# Designing a minibinder for an Agrococcus CGNR zinc finger protein

The target is a zinc finger CGNR domain-containing protein from Agrococcus.

Target sequence: MSLPYPKELVQVLEFAADLCNRRRDAELQTAVSLRQTCASWGFPGASGATRADLEATWGRIEAIERMWDADRDTVASMVNRIFEETGASPRLVRHDAFDWHLHGLPHGASLADTIAVDAAMALGDLVRLDDLERCRRCADVRCERMFLDLSRNRSRRFCSTRCQSRTNVAAFRARALEG

Starting binder: MKLTKEEKEARYEELRALKKAGDKAGFAEILLLKTDDKALNFFRRKARNEDPELRAYMREVFK

Predicted starting complex, target first:
């Protein structure tokens, strides 16, 4: 089922969420892990990522994680702050067989800033569309995984069937005690 | 079940009190049965910012 979003918007947001989830789960602790994660998503420019790039990325994805939890007005302010801090200058570019599209930062920008600006542009689109509720955390109280709810009716509450099942069991037990 | 901001803040303090009292059943009742997803995210964010022990408790009480 296709959603009304550009494929790039979805990929950017799911990539940003994956980075945040890996960081929280101690799966983004080395430059190698950052390079591997970026490569698996097809994110360009990460093959030479260093420890300094990793640490800068941690800082930027922390901001992205805060935006995932924030209300619409706060997300708008944080998006603008990222553009200010990075000196983002969105430009329309056209490249041979590819039609006009937006670049947020010039060639040579840091990996961390590129990740942050891409995510900020995507979140900015969701602010404009009033679709931030798709940026969710798993409803399993024991799980904090960020995910993008791509369901037609914005009805997906869990990151996995495992989390859904154990939450259902816990709720059933809680109802039994309440009566 | 939708809560106002004031109701969410009151429920958050209730969760803190139930944790302090060791009342796991009451804590579970509020968190699992009287908390929608928006309220859950509010509680998790507030605990992350203000009360790391409550955040850890929320993650561990149902293991």

All structures and binding effects here are predictions from modelled interfaces, and none is a measurement.

## Helix 3 and its neighbours

With D37A+R55Y in place, predicted binding is weaker than for the starting design. In helix 3, the binder's Asp37 forms salt bridges with target Arg136 and Arg157, whereas alanine only grazes Arg136. In helix 4, Tyr55 still hydrogen-bonds to target Glu144 but cannot supply arginine's opposite charge. Both changes remove ion pairs, so either could be responsible.

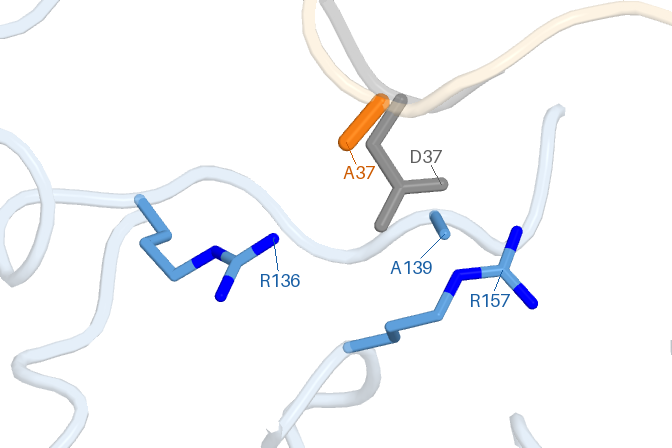
D37A near target Arg136, Ala139 and Arg157, with the old side chain gray, the new one orange and target residues blue. Here and below, any dashes link polar atoms that lie close in one sampled model; the text follows the consensus of the predictions, so the two can differ.

Computed affinity following R44G+F62P turns out far lower, and the variant has no reliable bound pose. The binder's Arg44 normally hydrogen-bonds to the backbone of target Cys138, Asp140 and Cys143, while Phe62 rests on target Val141 and Arg142. Glycine has no side chain to reach that loop, and proline gives up the aromatic ring. Both also tend to destabilize helices, and their effects cannot be separated here.

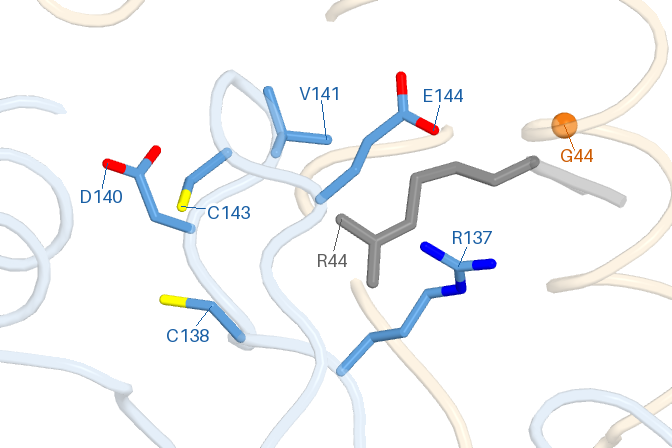
R44G laid onto the parent's pose, beside target Cys138, Asp140, Cys143 and Glu144.

For D37N alone, the predicted verdict is unfavorable. Asparagine is nearly the size of aspartate but neutral, and it only brushes target Arg136, Ala139 and Arg157. With the salt bridges gone and the shape kept, the likely lesson is that this arginine patch wants a negative charge.

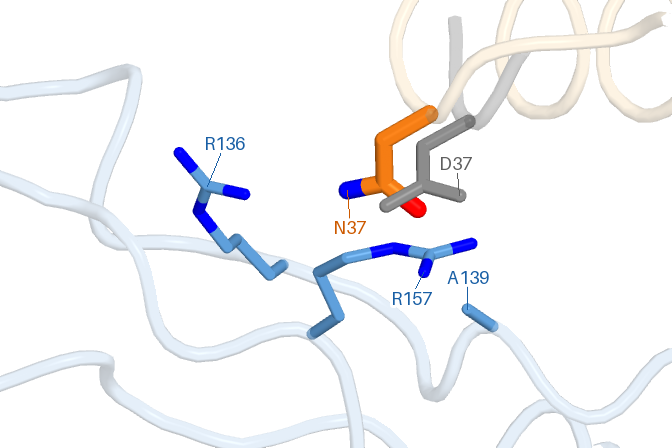
D37N with target Arg136, Ala139 and Arg157.

When L32W+D37Y is introduced, modelled binding declines sharply and no convincing complex emerges. The binder's Leu32, in helix 2, lies against target Ala170, where tryptophan may be too bulky. Tyrosine at 37 also removes the charge that pairs with the target's arginines. Without a trustworthy pose, both explanations are tentative.

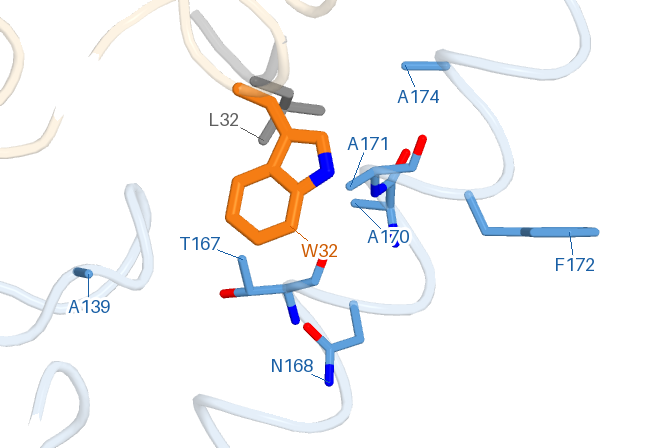
L32W laid onto the parent's pose, near target Thr167, Ala170, Ala171 and Ala174.

Predicted binding after F43I improves, and this variant becomes the parent, the design on which further changes are made. Neither side chain at this helix 3 position makes a lasting contact with the target. Elsewhere, the binder's Met58 now packs against target Val141. A smaller residue may let the binder's helices settle differently, but the contacts do not establish that.

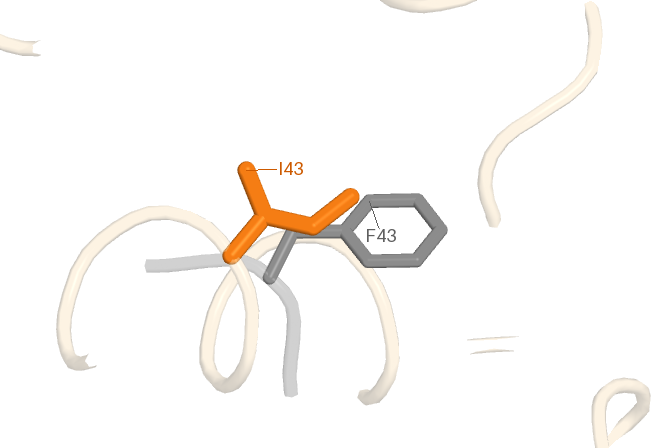
F43I, with no target residue close enough to be drawn.

With D37P+R55Y, binding is expected to be weaker than the parent's. Pro37 loses the salt bridges and hardly reaches target Arg157, and Tyr55 again replaces the ion pair to target Glu144 with a neutral hydrogen bond. The binder's Leu40 also leaves target Val141, and Arg44 loses its bond to target Cys143. Proline may disturb helix 3, although the cost belongs to the pair of changes.

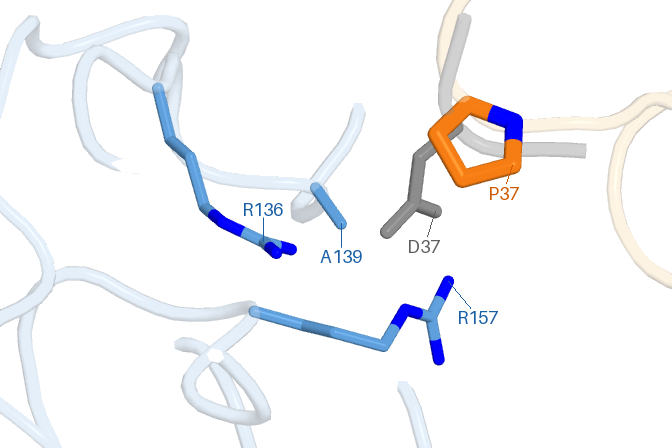
D37P with target Arg136, Ala139 and Arg157.

Computed affinity following R45T is essentially unchanged, so the parent keeps Arg45. This helix 3 arginine leans on target Asp69, which the shorter threonine scarcely reaches. Some contacts from binder Arg44, Arg59 and Phe62 also disappear. In this background, the packing on Asp69 appears to contribute little.

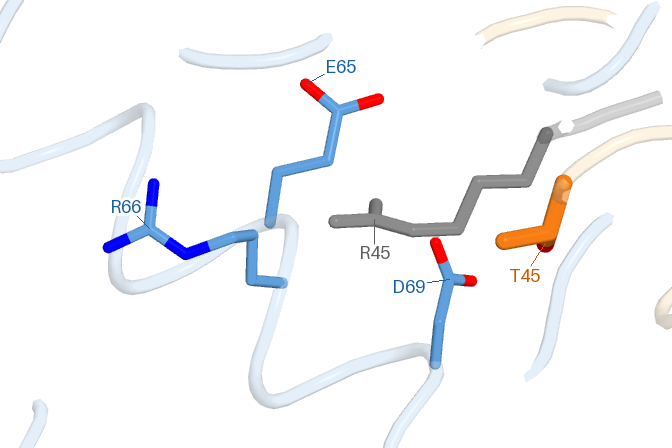
R45T with target Glu65, Arg66 and Asp69.

## Helix 4 and the target's cysteine loop

For F62L, the predicted verdict is neutral, and the change is not kept. Near the end of helix 4, the binder's Phe62 packs on target Val141 and Arg142 and makes a backbone hydrogen bond to the latter. Leucine retains only the Val141 contact. A smaller hydrophobic group apparently does about as well as the phenyl ring.

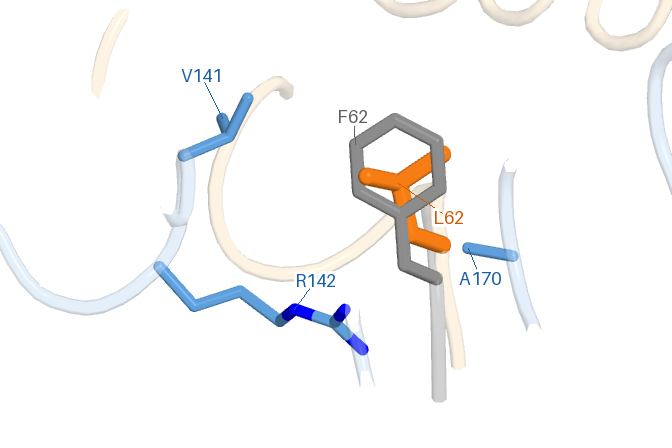
F62L with target Val141, Arg142 and Ala170.

When F62H is introduced, modelled binding improves, giving a new parent. Histidine stays on target Arg142 and also packs against Arg166 and Ala170 in a target helix, while its backbone hydrogen-bonds to Arg173. The gain comes despite losing the salt bridge from binder Arg48 to target Asp69 and the bond from binder Arg44 to target Cys143. A ring with polar atoms plausibly suits this partly charged surface better than a pure hydrocarbon does.

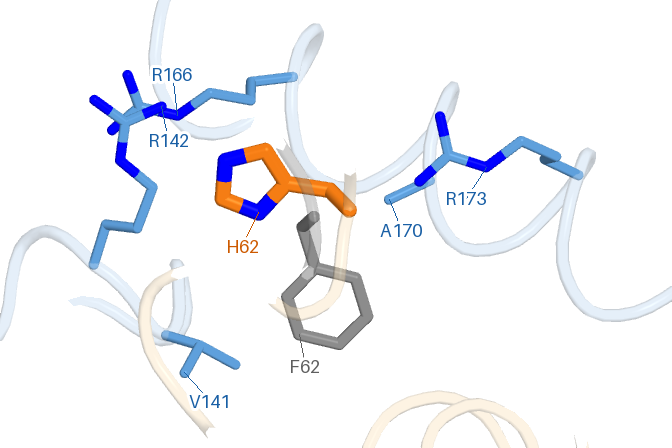
F62H with target Val141, Arg142, Arg166, Ala170 and Arg173.

Predicted binding after R44K+R59I improves, and both changes are carried forward. The parent's Arg44 hydrogen-bonds to the backbone of target Cys138 and Asp140. Lysine keeps those bonds, adds Cys143 and packs on Val141, so its compact ammonium group may fit the loop's carbonyls better. Ile59 gives up arginine's hydrogen bond to target Arg142 but still packs there, without putting a positive charge beside it. In helix 3, Asn41 gains a bond to the backbone of target Arg137, and Asp37 settles onto target Ala139. This variant alone cannot divide the credit.

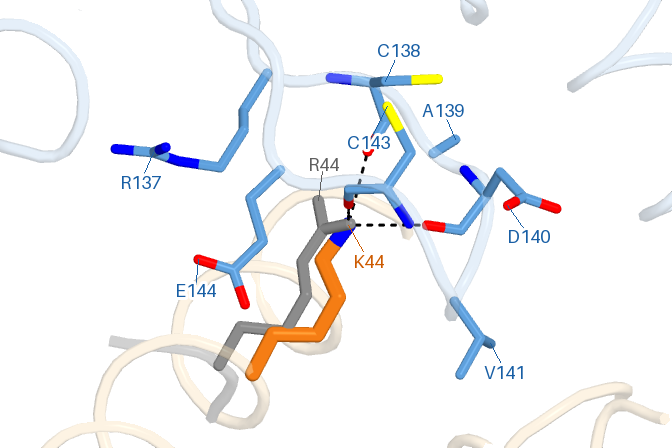
R44K with target Cys138, Asp140, Val141, Cys143 and Glu144.

## Helix 3 along target Arg137 to Glu144

With D37N in this parent, predicted binding is much weaker. Asn37 keeps the packing on target Ala139 but loses Arg157, salt bridge included. The binder's Arg45 also loses its salt bridge with target Glu65. The same change was costly in the starting design, which strengthens the inference that the charge at 37 matters.

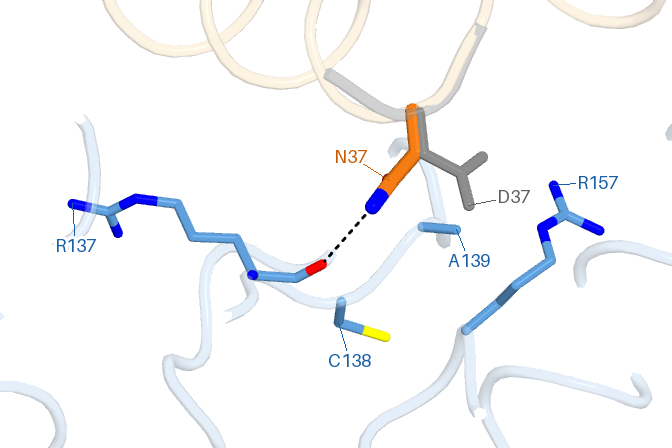
D37N with target Arg137, Cys138, Ala139 and Arg157.

Computed affinity following K44R+H62Y turns out lower. Arg44 packs on target Glu144 but misses the Cys143 backbone, and binder Asn41 and Asp37 lose their respective contacts with target Arg137 and Ala139. Tyr62 gives up histidine's hydrogen bond to target Asp140, yet packs broadly and bonds to Thr167 and the Val141 backbone. That well-connected tyrosine is not enough to make the pair competitive.

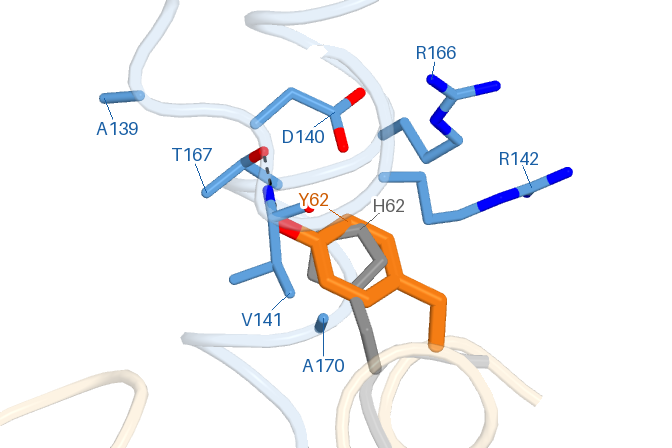
H62Y with target Asp140, Val141, Arg142, Arg166, Thr167 and Ala170.

For K44R alone, the predicted verdict is strongly unfavorable. The same contacts with target Cys143, Arg137 and Ala139 go missing, and binder Arg48 moves close to the like-charged target Arg137. This isolates lysine as important in the current parent. The Cys143 bond is probably not the whole reason, since earlier variants lose it without penalty, and lysine may help seat helix 3 as a whole. The milder loss with K44R+H62Y also suggests that tyrosine partly compensates when position 44 is arginine.

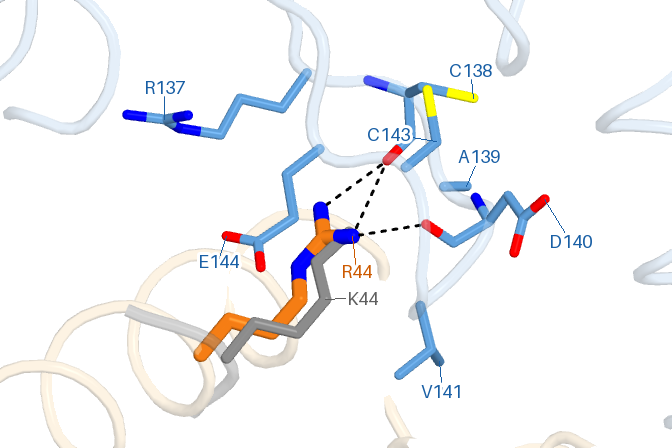
K44R with target Arg137, Cys138, Asp140, Cys143 and Glu144.

When D37N+K44R is introduced, modelled binding declines steeply and the binder shifts on the target. Asn37 trades its salt bridge for hydrogen bonds to the backbone of target Arg137 and Arg157. Arg44 pairs with target Glu144 but lets go of Cys143 and Val141. Binder Lys38 finds new backbone partners in target Trp68 and Cys135, while binder Leu33 and Leu40 lose packing on target Ala174 and Val141, respectively. Each change is costly alone, and the new polar contacts do not rescue the combination.

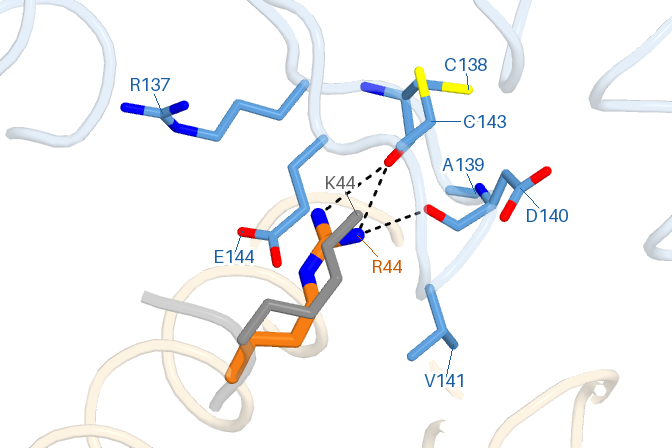
K44R, from the D37N+K44R variant, with target Cys138, Asp140, Val141, Cys143 and Glu144.

## The flanking helices 2 and 4

Predicted binding after A28K remains comparable, and the parent is retained. Ala28 sits at the interface's edge in helix 2, just touching target Ala174, and lysine makes similarly faint contact with target Leu177. The binder's His62 loses contacts with target Asp140, Arg166 and Ala170, evidently at little net cost. Position 28 seems too peripheral for a longer side chain to gain much.

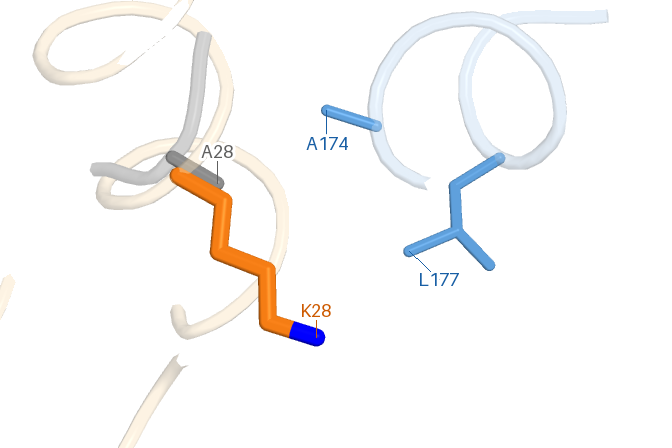
A28K with target Ala174 and Leu177.

With V61L in place, expected binding is about the same, so Val61 stays. Neither residue at this helix 4 position holds a steady contact with the target. Neighbouring His62 again loses its hydrogen bond to target Asp140, suggesting that this particular bond is dispensable.

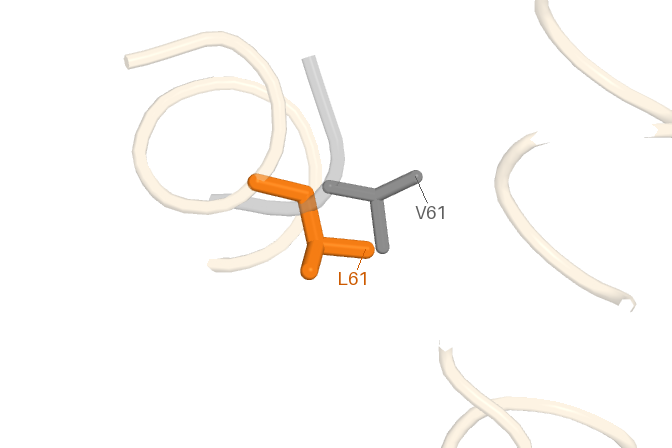
V61L, with no target residue near enough to be shown.

Computed affinity following I59L turns out lower. Both isomers pack on target Arg142, and leucine even adds a backbone hydrogen bond to it, so the contacts do not explain the loss. Isoleucine's branching close to the backbone may give a better local fit.

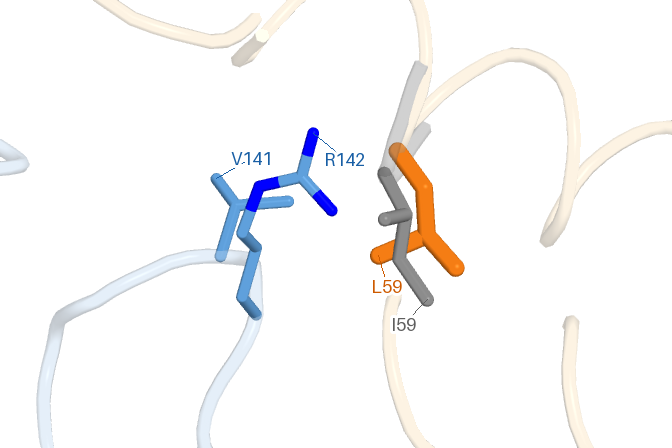
I59L with target Val141 and Arg142.

For R55N, the predicted verdict is unfavorable. From helix 4, Arg55 forms a salt bridge with target Glu144 and hydrogen-bonds to the Val141 backbone. The short, neutral asparagine keeps no stable target contact. Reach and positive charge probably both count, which is consistent with the losses in the two variants containing R55Y.

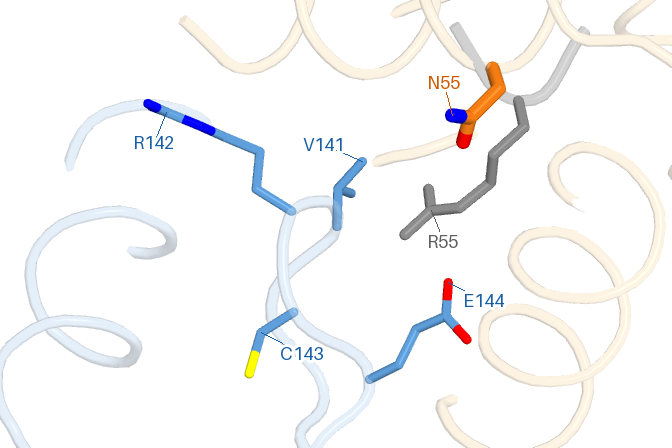
R55N with target Val141, Arg142, Cys143 and Glu144.

## What the target wants from a binder

The best design overall carries F43I+R44K+R59I+F62H. It is predicted to bind far better than the starting design, and its interface is modelled with confidence.

Final binder: MKLTKEEKEARYEELRALKKAGDKAGFAEILLLKTDDKALNFIKRKARNEDPELRAYMIEVHK

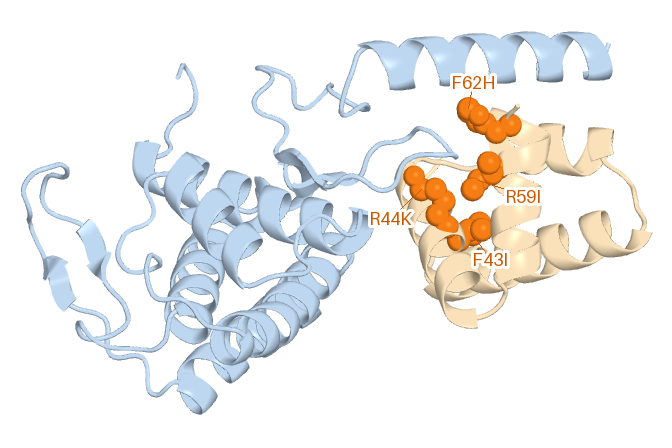
The final complex, with the target pale blue, the binder pale orange and side chains that differ from the start shown as orange spheres.

The predictions favor a binder that surrounds the target's loop from Cys138 to Glu144. Binder position 44 does best with lysine, donating hydrogen bonds to that loop's backbone. Position 37 wants a negative charge facing target Arg157, and position 55 a long, positive side chain reaching target Glu144. At 59, isoleucine is favored over leucine against target Arg142. At 62, the polar ring of histidine spans the loop and the target helix bearing Arg166 and Ala170. Isoleucine at 43 helps too, apparently indirectly.

Hydrophobic packing completes the modelled interface. Binder Leu31, Leu40 and Met58 cover target Val141, while Leu32 and Leu33 lie along target Ala170, Ala171 and Ala174, although none of these binder positions is tested alone. Positions 28, 45 and 61 each tolerate the one change tried there.

The predictions argue against neutralizing Asp37, replacing Arg55 with a short neutral residue, or restoring arginine at 44 in the final design. Glycine, proline and bulky tryptophan in the contacting helices also deserve caution, though they appear only in paired changes. Even swaps as conservative as aspartate to asparagine or lysine to arginine can carry a large predicted cost on this target.